# Walking an antibody across the HicA toxin, one design at a time

The target is a HicA family toxin of a type II toxin-antitoxin system, from Actinomycetes.

Target sequence: MPVPSQPAHLSKHQRSTLRQIFQHPAGHNIGWRAVLSLLAAVGSAEERHDGKVAVTIGAQTEYFEPPRHKDITTQAVVNLRRMLTQTGYRADAAKPPAGSAP

Starting antibody Fv, heavy chain (H:) and light chain (L:): VH: QVQLVQSGAELKKPGASVKLSCKASGYTFTDSVISWVKQATGQGLEWIGEIFIEDGDTYYNEKFKGRATLTADKSTSTAYMELRSLRSEDSAVYFCARDPWDNDDVIWGTGTTVTVSS VL: DIQMTQSPSSLSASVGDRVTITCKASDHIYDDLAWYQQKPGQAPRLLISGASTLHTGVPSRFSGSGTGKDYTLTISSLQPEDFATYYCQQSHKSPSTFGGGTKVEIK

The predicted pose of the binder on its target:
């Protein structure tokens, strides 16, 4: 069953973060704060009592550990990319993947 | 070397339209977002909207929706803002700003003064 | 829309004073906060991006701090050229919004 969600308007910084997540090879300079900002537009991120963050995009929820430094890990990038792809986001996301008008 | 040169002052009557220009040089024009910002005399800064030069995608502050139109001409590296149905409260300085994707190198234009009087 | 509440709206200070300006966002902005300086007749000048990153060429007496909703610009020792109006701007959520400004005047 396709997920009916439409991506929200992404700010210029959120569009930049989305591009970085889809880069090959995965970048090492993707800030956790920037990821949380993007998730506020396309999903949610909720801190749990055990210190993990429940990230929801569409119908998918996965648990991430906040990085020890400011940047997310390569493994986190791979997981986010998969979740975003299943919701319809793509590597050339200068604009939302569905429901966007020119 | 990066510059945004804006068009000269405009004097308009209520109900008229104005089209302001913002000519970019010193960088790859298509790799940026151009934002437009209003500053009325003695007032703060107000974001009007932005245009993503690569694909022409635009976003507007709801306050200006329906009256503002943002465009760009890639061949001349020039961004434009048209504001229609001018009112006296539209009297302000209008800035364009080059907004790189991560906000680390924001460059502002020189500003264009628009005066709307009857 | 995210409202940015900047305080104070004005202040008077002497050369050498420590100046603190605050911005409070109505919702979390994830450190997507810039500080600008503006002098009369001029465009704003970027001082700080990402809440705390000093822009190239800006004197080290300027610093930014804060996270979440509460952000601060500090001038550690005010200089004659620092008398200006200062603005914060959030770019986390469209429409981008500015604080109301803080005019720093000579005492």
């Amino acid at each position: 069953m396709p997920v009916p969600s439409q991506p929200a308007h992404l700010s210029k910084h959120q569009r930049s973060t989305l591009r970085q997540i889809f880069q090959h090879p995965a970048g090492h300079n993707i800030g956790w704060r920037a990821v949380l900002s993007l998730l506020a537009a396309v999903g949610s991120a909720e801190e749990r009592h055990d210190g993990k963050v429940a990230v929801t995009i569409g119908a998918q929820t996965e648990y991430f550990e906040p990085p020890r430094h400011k940047d997310i890990t390569t493994q986190a990038v791979v997981n986010l990319r998969r979740m975003l792809t299943q919701t319809g986001y793509r590597a050339d996301a200068a604009k939302p993947p569905a429901g966007s008008a020119p | 070397q990066v510059q945004l040169v804006q068009s000269g002052a405009e004097l308009k009557k209520p109900g008229a339209s104005v089209k302001l220009s913002c000519k970019a040089s010193g960088y790859t024009f298509t790799d940026s977002v151009i934002s437009w910002v209003k500053q009325a005399t003695g007032q703060g800064l107000e974001w009007i909207g932005e245009i993503f030069i690569e694909d022409g995608d635009t976003y507007y502050n709801e306050k200006f929706k329906g009256r503002a139109t943002l465009t760009a001409d890639k061949s001349t590296s020039t961004a434009y803002m048209e504001l229609r149905s001018l009112r006296s409260e539209d009297s302000a300085v209008y800035f364009c700003a080059r907004d790189p994707w991560d906000n680390d190198d924001v460059i502002w234009g020189t500003g264009t003064t628009v005066t709307v009087s009857s | 829309d995210i409202q940015m509440t900047q305080s104070p709206s004005s202040l008077s200070a002497s050369v050498g004073d420590r100046v603190t300006i605050t911005c409070k966002a109505s919702d979390h902005i994830y450190d997507d906060l810039a500080w600008y300086q503006q002098k009369p007749g001029q465009a704003p000048r970027l001082l700080i991006s990402g809440a705390s990153t000093l822009h190239t060429g800006v004197p080290s007496r300027f610093s930014g701090s804060g996270t979440g909703k509460d952000y601060t610009l500090t001038i550690s020792s005010l200089q004659p050229e620092d008398f200006a109006t200062y603005y914060c701007q959030q770019s986390h959520k469209s429409p981008s919004t500015f604080g109301g400004g803080t005019k720093v005047e000579i005492k």

Residues are numbered sequentially along each chain shown, and those without a prefix belong to the target. Everything said here about structure and binding comes from computational prediction, not from experiment.

## H:D102Y/H:N103Y

This design placed two tyrosines side by side in CDR-H3 of the starting antibody, the first parent. The pair was predicted to be neutral, so the parent stayed as it was. Before the change, H:D102 had no lasting contact with the target, while H:N103 lay against H13. Afterwards H:Y102 rested on S16 and H:Y103 touched nothing consistently. One contact was swapped for another, which may be why the modelled interaction hardly changed.

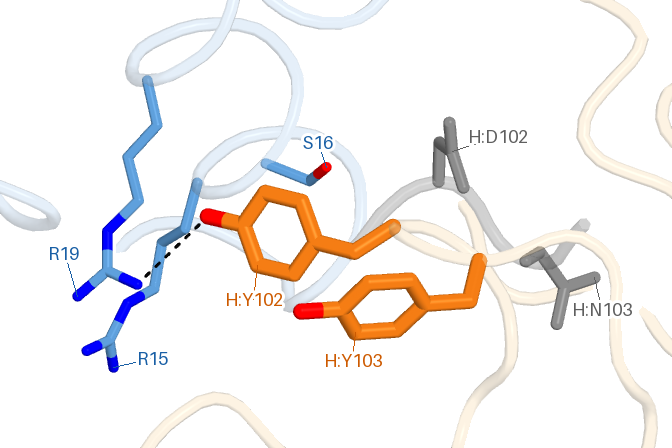
Close-up of H:D102Y/H:N103Y near target R15, S16 and R19, with the old side chains in gray, the new ones in orange and the target's residues in blue; the old binder is laid onto the new pose. Each close-up shows one of several predicted models, with close polar atoms joined by dashes; only those that persist from model to model count as bonds in the text.

## H:D99E/L:Y30M

Here one mutation fell in CDR-H3 and the other in CDR-L1, at opposite ends of the interface. Predicted binding was weaker, and the parent was kept. In the parent, H:D99 formed a salt bridge with K12, and L:Y30 covered L36, S37 and A40. The model did not settle on a reliable pose for the new design, so its contacts cannot be compared. Methionine lacks tyrosine's aromatic ring and glutamate is longer than aspartate; either change could have hurt, and this design cannot separate them.

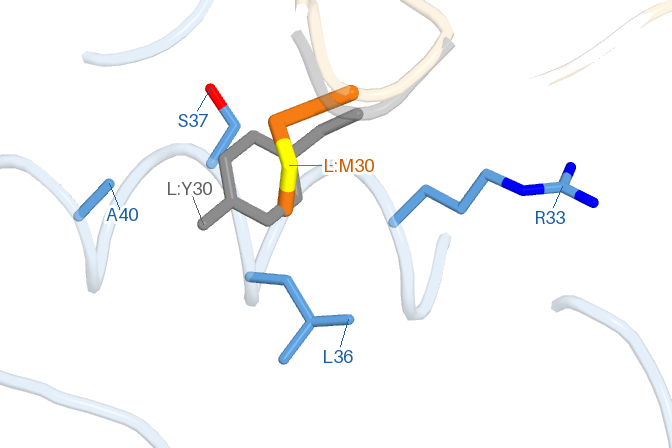
Close-up of L:Y30M, with target R33, L36, S37 and A40.

## H:F52Y/L:S91T

These mutations altered H:F52 in CDR-H2 and L:S91 in CDR-L3. The design was predicted to bind far more weakly, and it was not carried forward. H:F52 had been pressed against K12 and R15, whereas L:S91 had only grazed S11, K12 and H13. No trustworthy pose emerged after the change. Tyrosine adds a polar hydroxyl to phenylalanine's ring, which may be unwelcome where H:F52 sits, but the threonine changed at the same time and could share the blame.

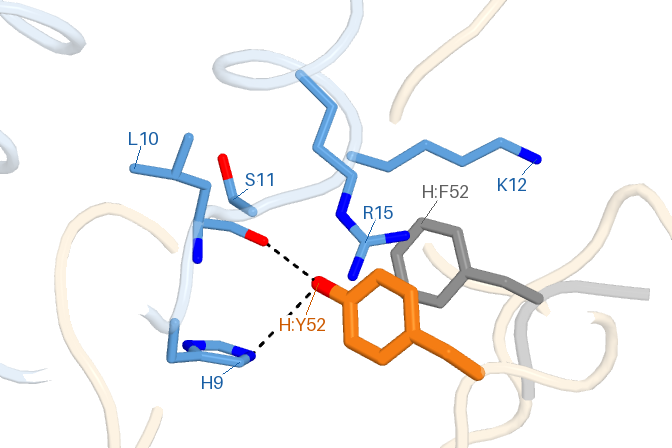
Close-up of H:F52Y, with target H9, L10, S11, K12 and R15.

## L:D32E

This single mutation in CDR-L1 lengthened an acidic side chain without changing its charge. It was predicted to be deleterious, so L:D32 remained in the parent. The aspartate had hydrogen-bonded to H13 and lain against it. The glutamate still touched H13 but hydrogen-bonded to S37 instead. The added length probably cost the design its hydrogen bond to H13, and the new one to S37 apparently did not make up for it.

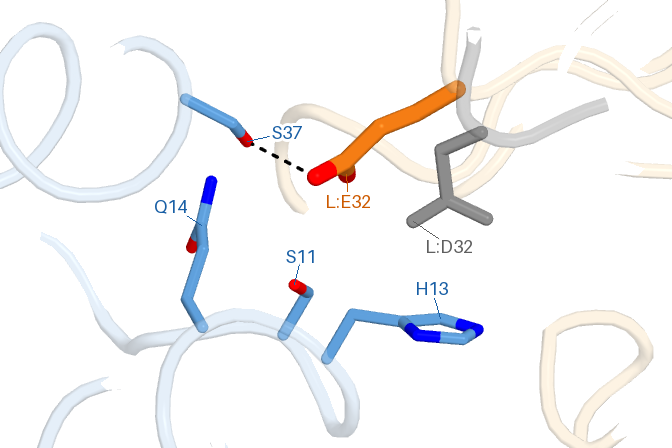
Close-up of L:D32E, with target S11, H13, Q14 and S37.

## H:D102E/H:N103D

Two neighbours in CDR-H3 changed together again, this time to acidic residues. Predicted binding was essentially unchanged, and the parent stood. H:E102 came only within grazing distance of R19 and Q23, where H:D102 had made no lasting contact. H:D103 lost the contact that H:N103 had made with H13. Extra negative charge near a basic target might be expected to help, but neither new side chain formed a salt bridge, which may explain the lack of gain.

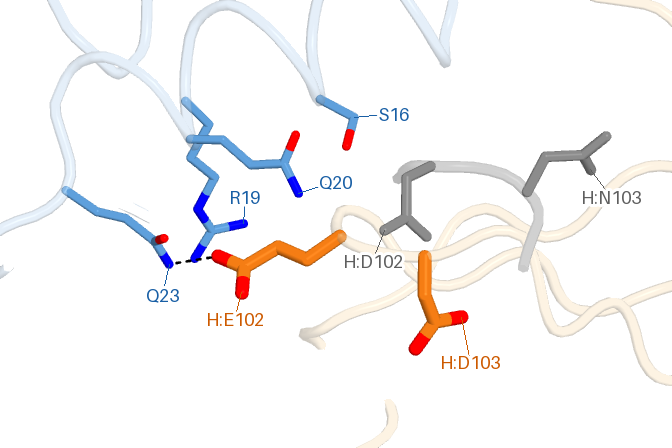
Close-up of H:D102E/H:N103D near target S16, R19, Q20 and Q23, with the old binder laid onto the new pose.

## H:F52G/L:Y30E

This design removed the aromatic side chain of H:F52 in CDR-H2 and replaced that of L:Y30 in CDR-L1 with an acid. The modelled interaction became far weaker, and the parent was retained. The two lost rings had covered K12 and R15 on the heavy-chain side, and L36, S37 and A40 on the light-chain side. The new pose was too uncertain to interpret. Glycine offers no side chain to cover the target, and a charged glutamate is a poor match for L36 and A40; the share owed to each is unknown.

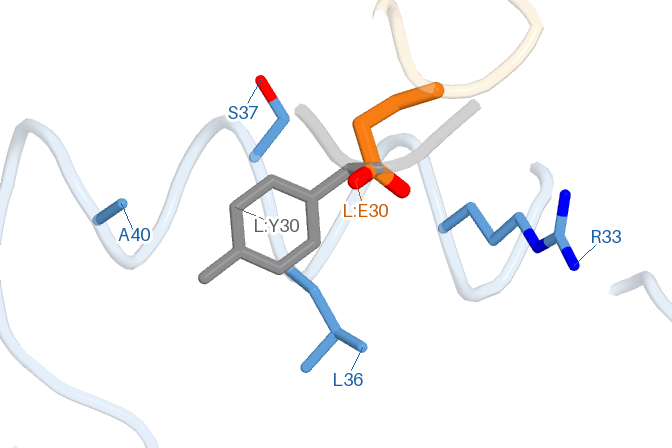
Close-up of L:Y30E, with target R33, L36, S37 and A40.

## H:W101F/H:N103G

Both mutations made CDR-H3 side chains smaller. Together they were predicted to be beneficial, and the design became the new parent. H:F101 still lay against R15, S16 and R19, as H:W101 had, and its backbone gained a hydrogen bond to S16. H:G103 no longer touched H13, and H:Y59 in CDR-H2 lost its hydrogen bond to H9. A smaller aromatic ring seems to suffice beside R15 and R19, though the design does not show which mutation brought the improvement.

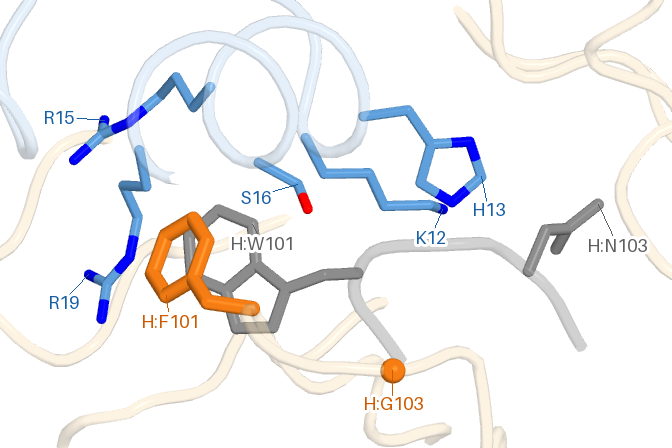
Close-up of H:W101F/H:N103G, with target K12, H13, R15, S16 and R19.

## H:D99Y

This mutation exchanged an acid for a large aromatic residue in CDR-H3. It was predicted to be neutral, and the parent kept H:D99. In that parent, H:D99 made a salt bridge with K12 and a hydrogen bond to H13. H:Y99 lost both but still lay against K12. Nearby, L:S91 gained a hydrogen bond to K12, while the backbones of L:S91 and L:H92 lost theirs to S11. Contact between the ring and the lysine's carbon chain may have offset the lost charge pairing.

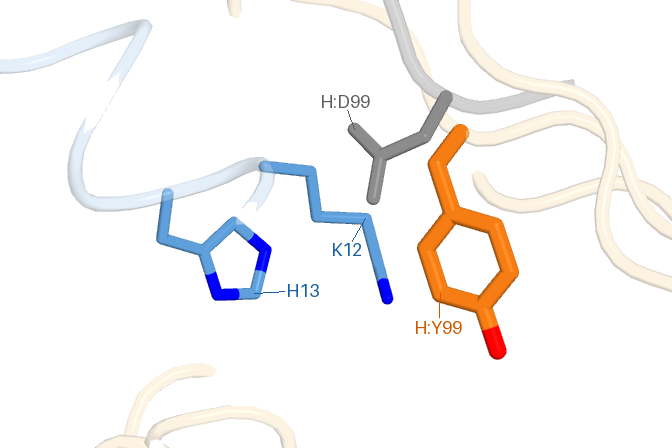
Close-up of H:D99Y, with target K12 and H13.

## H:F52E/L:D32S

In this design CDR-H2 gained an acid and CDR-L1 lost one. Predicted binding was far weaker, and neither mutation was kept. H:F52 had rested on K12 and R15, and L:D32 had hydrogen-bonded to H13. The model gave no dependable pose to replace those contacts. Glutamate could in principle pair with the basic residues, yet the outcome suggests that charge was no substitute for the ring; the loss of L:D32 clouds that reading.

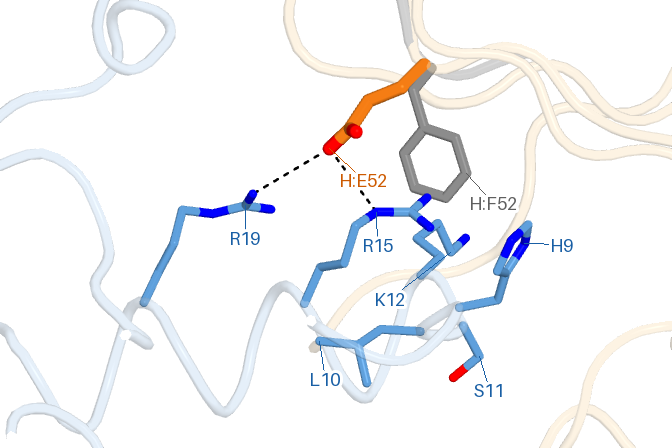
Close-up of H:F52E, with target H9, L10, S11, K12, R15 and R19.

## H:D99I

The same CDR-H3 position now received a greasy, uncharged side chain. Predicted binding was about the same, so the parent did not change. H:I99 only skimmed K12, without the salt bridge or the hydrogen bond to H13. The binding pose shifted, however: the backbones of H:P100 and H:F101 formed hydrogen bonds to K12, and the ring of H:F101 moved against it. Those new contacts with K12 may have compensated for the lost charge.

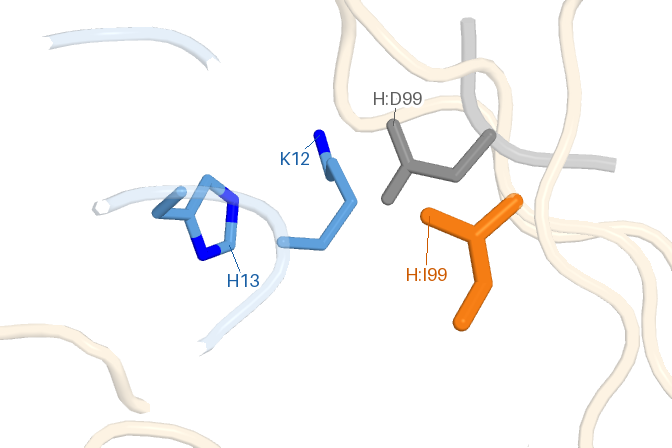
Close-up of H:D99I, with target K12 and H13.

## L:S94A

This mutation removed a hydroxyl from CDR-L3 at the edge of the interface. The design was predicted to bind more tightly and became the parent. The side chain itself explains little: L:S94 had grazed H9 and S11, and L:A94 grazed only H9. Elsewhere, H:P100 and H:G103 gained backbone hydrogen bonds to K12, and H:F101 came to rest on it, while H:D99 lost its hydrogen bond to H13 and the light chain lost backbone hydrogen bonds to S11. Why so small a change had this effect is unclear.

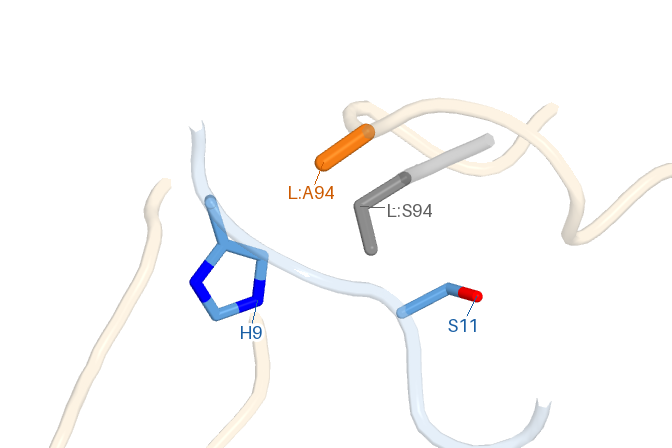
Close-up of L:S94A, with target H9 and S11.

## H:F52N/H:G103Y

One mutation put a small polar residue in CDR-H2, and the other a bulky ring in CDR-H3. The design was predicted to bind far more weakly and was left behind. In the parent, H:F52 covered H9, S11, K12 and R15; H:N52 merely brushed R15 and R19. H:Y103 reached H13, but the pose shifted, and hydrogen bonds to K12 and the salt bridge between H:D31 and R19 disappeared. Losing the broad ring at H:52 is a plausible cause, although the new tyrosine may also have disturbed the loop.

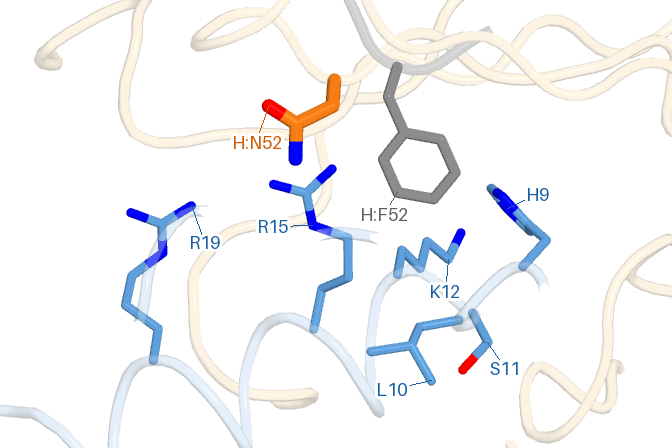
Close-up of H:F52N, with target H9, L10, S11, K12, R15 and R19.

## H:G103T/H:V106I

Both mutations enlarged CDR-H3 side chains modestly. They were predicted to be neutral, and the parent remained in place. H:G103 had made a backbone hydrogen bond to K12, which H:T103 replaced with a glancing contact. Position H:106 had no lasting target contact before or after, and L:D31 no longer touched R33. The contacts suggest a small loss that the prediction did not register.

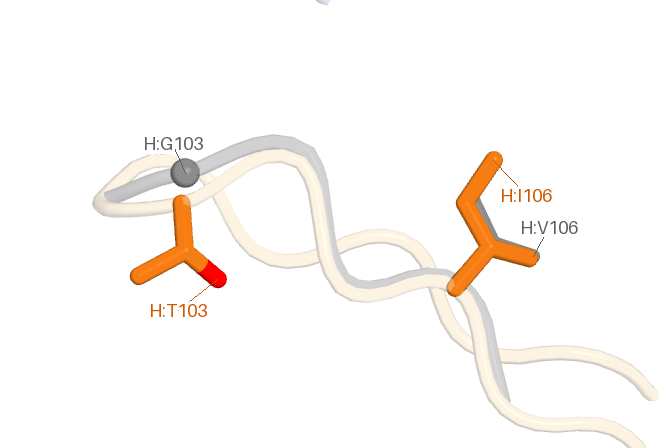
Close-up of H:G103T/H:V106I, where no target residue is close enough to be drawn.

## H:F101Y

This mutation added a single hydroxyl to the CDR-H3 ring. Predicted binding was weaker, and H:F101 was kept. The phenylalanine had lain against K12, R15 and R19; the tyrosine lay against R15 and S16. Backbone hydrogen bonds from H:P100 and H:G103 to K12 were lost, as was the salt bridge from H:D104 to K12. The added polar group probably fits poorly here, upsetting the loop's hold on K12.

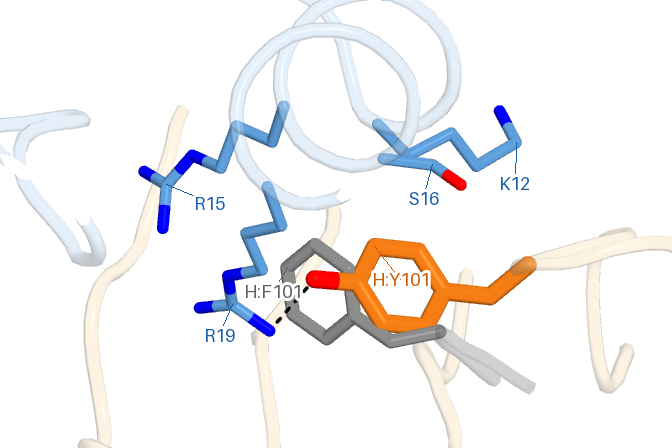
Close-up of H:F101Y, with target K12, R15, S16 and R19.

## H:D102Y/L:D32F

Here an aromatic residue replaced an acid in both CDR-H3 and CDR-L1. The modelled interaction became stronger, and the design became the parent. H:Y102 lay against S16 and Q20 and hydrogen-bonded to Q23, where H:D102 had made no lasting contact. L:F32 gave up the aspartate's hydrogen bond to H13 but covered H13, A34 and S37. Some contacts were lost, including salt bridges from H:D31 to R19 and from H:D104 to K12. Broader aromatic contact may have outweighed them, but the two mutations were not tested apart.

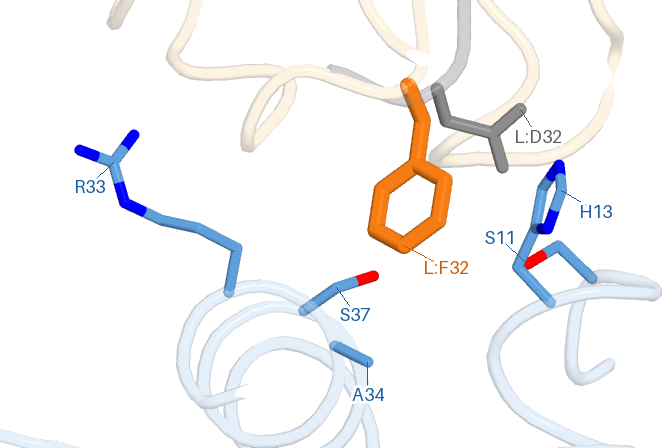
Close-up of L:D32F, with target S11, H13, R33, A34 and S37.

## The best design

That last parent was the overall best, predicted to bind far more tightly than the starting antibody. It carried H:W101F, H:D102Y, H:N103G, L:D32F and L:S94A.

Final sequence: VH: QVQLVQSGAELKKPGASVKLSCKASGYTFTDSVISWVKQATGQGLEWIGEIFIEDGDTYYNEKFKGRATLTADKSTSTAYMELRSLRSEDSAVYFCARDPFYGDDVIWGTGTTVTVSS VL: DIQMTQSPSSLSASVGDRVTITCKASDHIYDFLAWYQQKPGQAPRLLISGASTLHTGVPSRFSGSGTGKDYTLTISSLQPEDFATYYCQQSHKAPSTFGGGTKVEIK

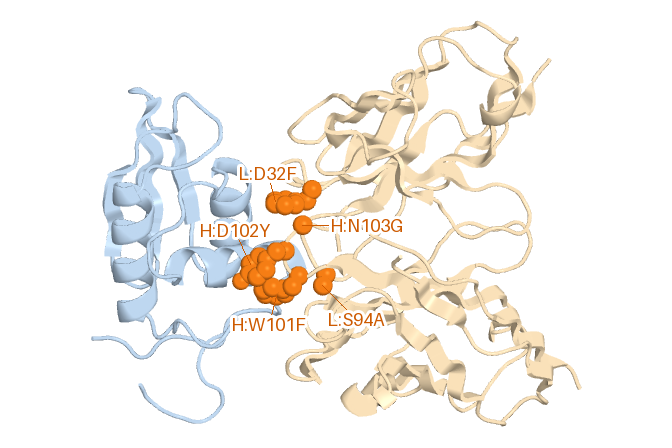
The whole final complex, with the target in pale blue, the binder in pale orange and the side chains that differ from the start shown as orange spheres.

## What this target wants from a binder

The predictions favor a flat aromatic residue at the centre of CDR-H2. Every replacement of H:F52, whether tyrosine, glycine, glutamate or asparagine, came with a large predicted loss. Each had a partner mutation, so the case is strong but not airtight.

Around that ring, the target's K12, R15, R19 and K95 favor acidic partners. In the final model H:E54 paired with R19, H:D55 with R15, H:D57 with R15 and K95, and H:D99 with K12. Not every charge was essential: H:D99 could become tyrosine or isoleucine with little predicted effect.

In CDR-H3, position H:101 favored phenylalanine. Adding a hydroxyl there was predicted to hurt, while the gain over tryptophan came alongside H:N103G. Glycine at H:103 appeared in the better designs, but its own contribution was never isolated. Tyrosine at H:102 was neutral in one pairing and part of an improvement in another, so it is promising rather than proven.

On the light chain, L:Y30 covered L36, S37 and A40, and both designs that replaced it were predicted to be worse, though never by that change alone. At L:32, phenylalanine appeared in the best design, while lengthening the aspartate to glutamate was predicted to hurt. Alanine at L:94 was favored on its own, for reasons the contacts do not reveal.

Overall, the predictions favor aromatic rings on the helical surface with acids placed around them, and advise against trading the ring at H:52 for a polar, charged or missing side chain.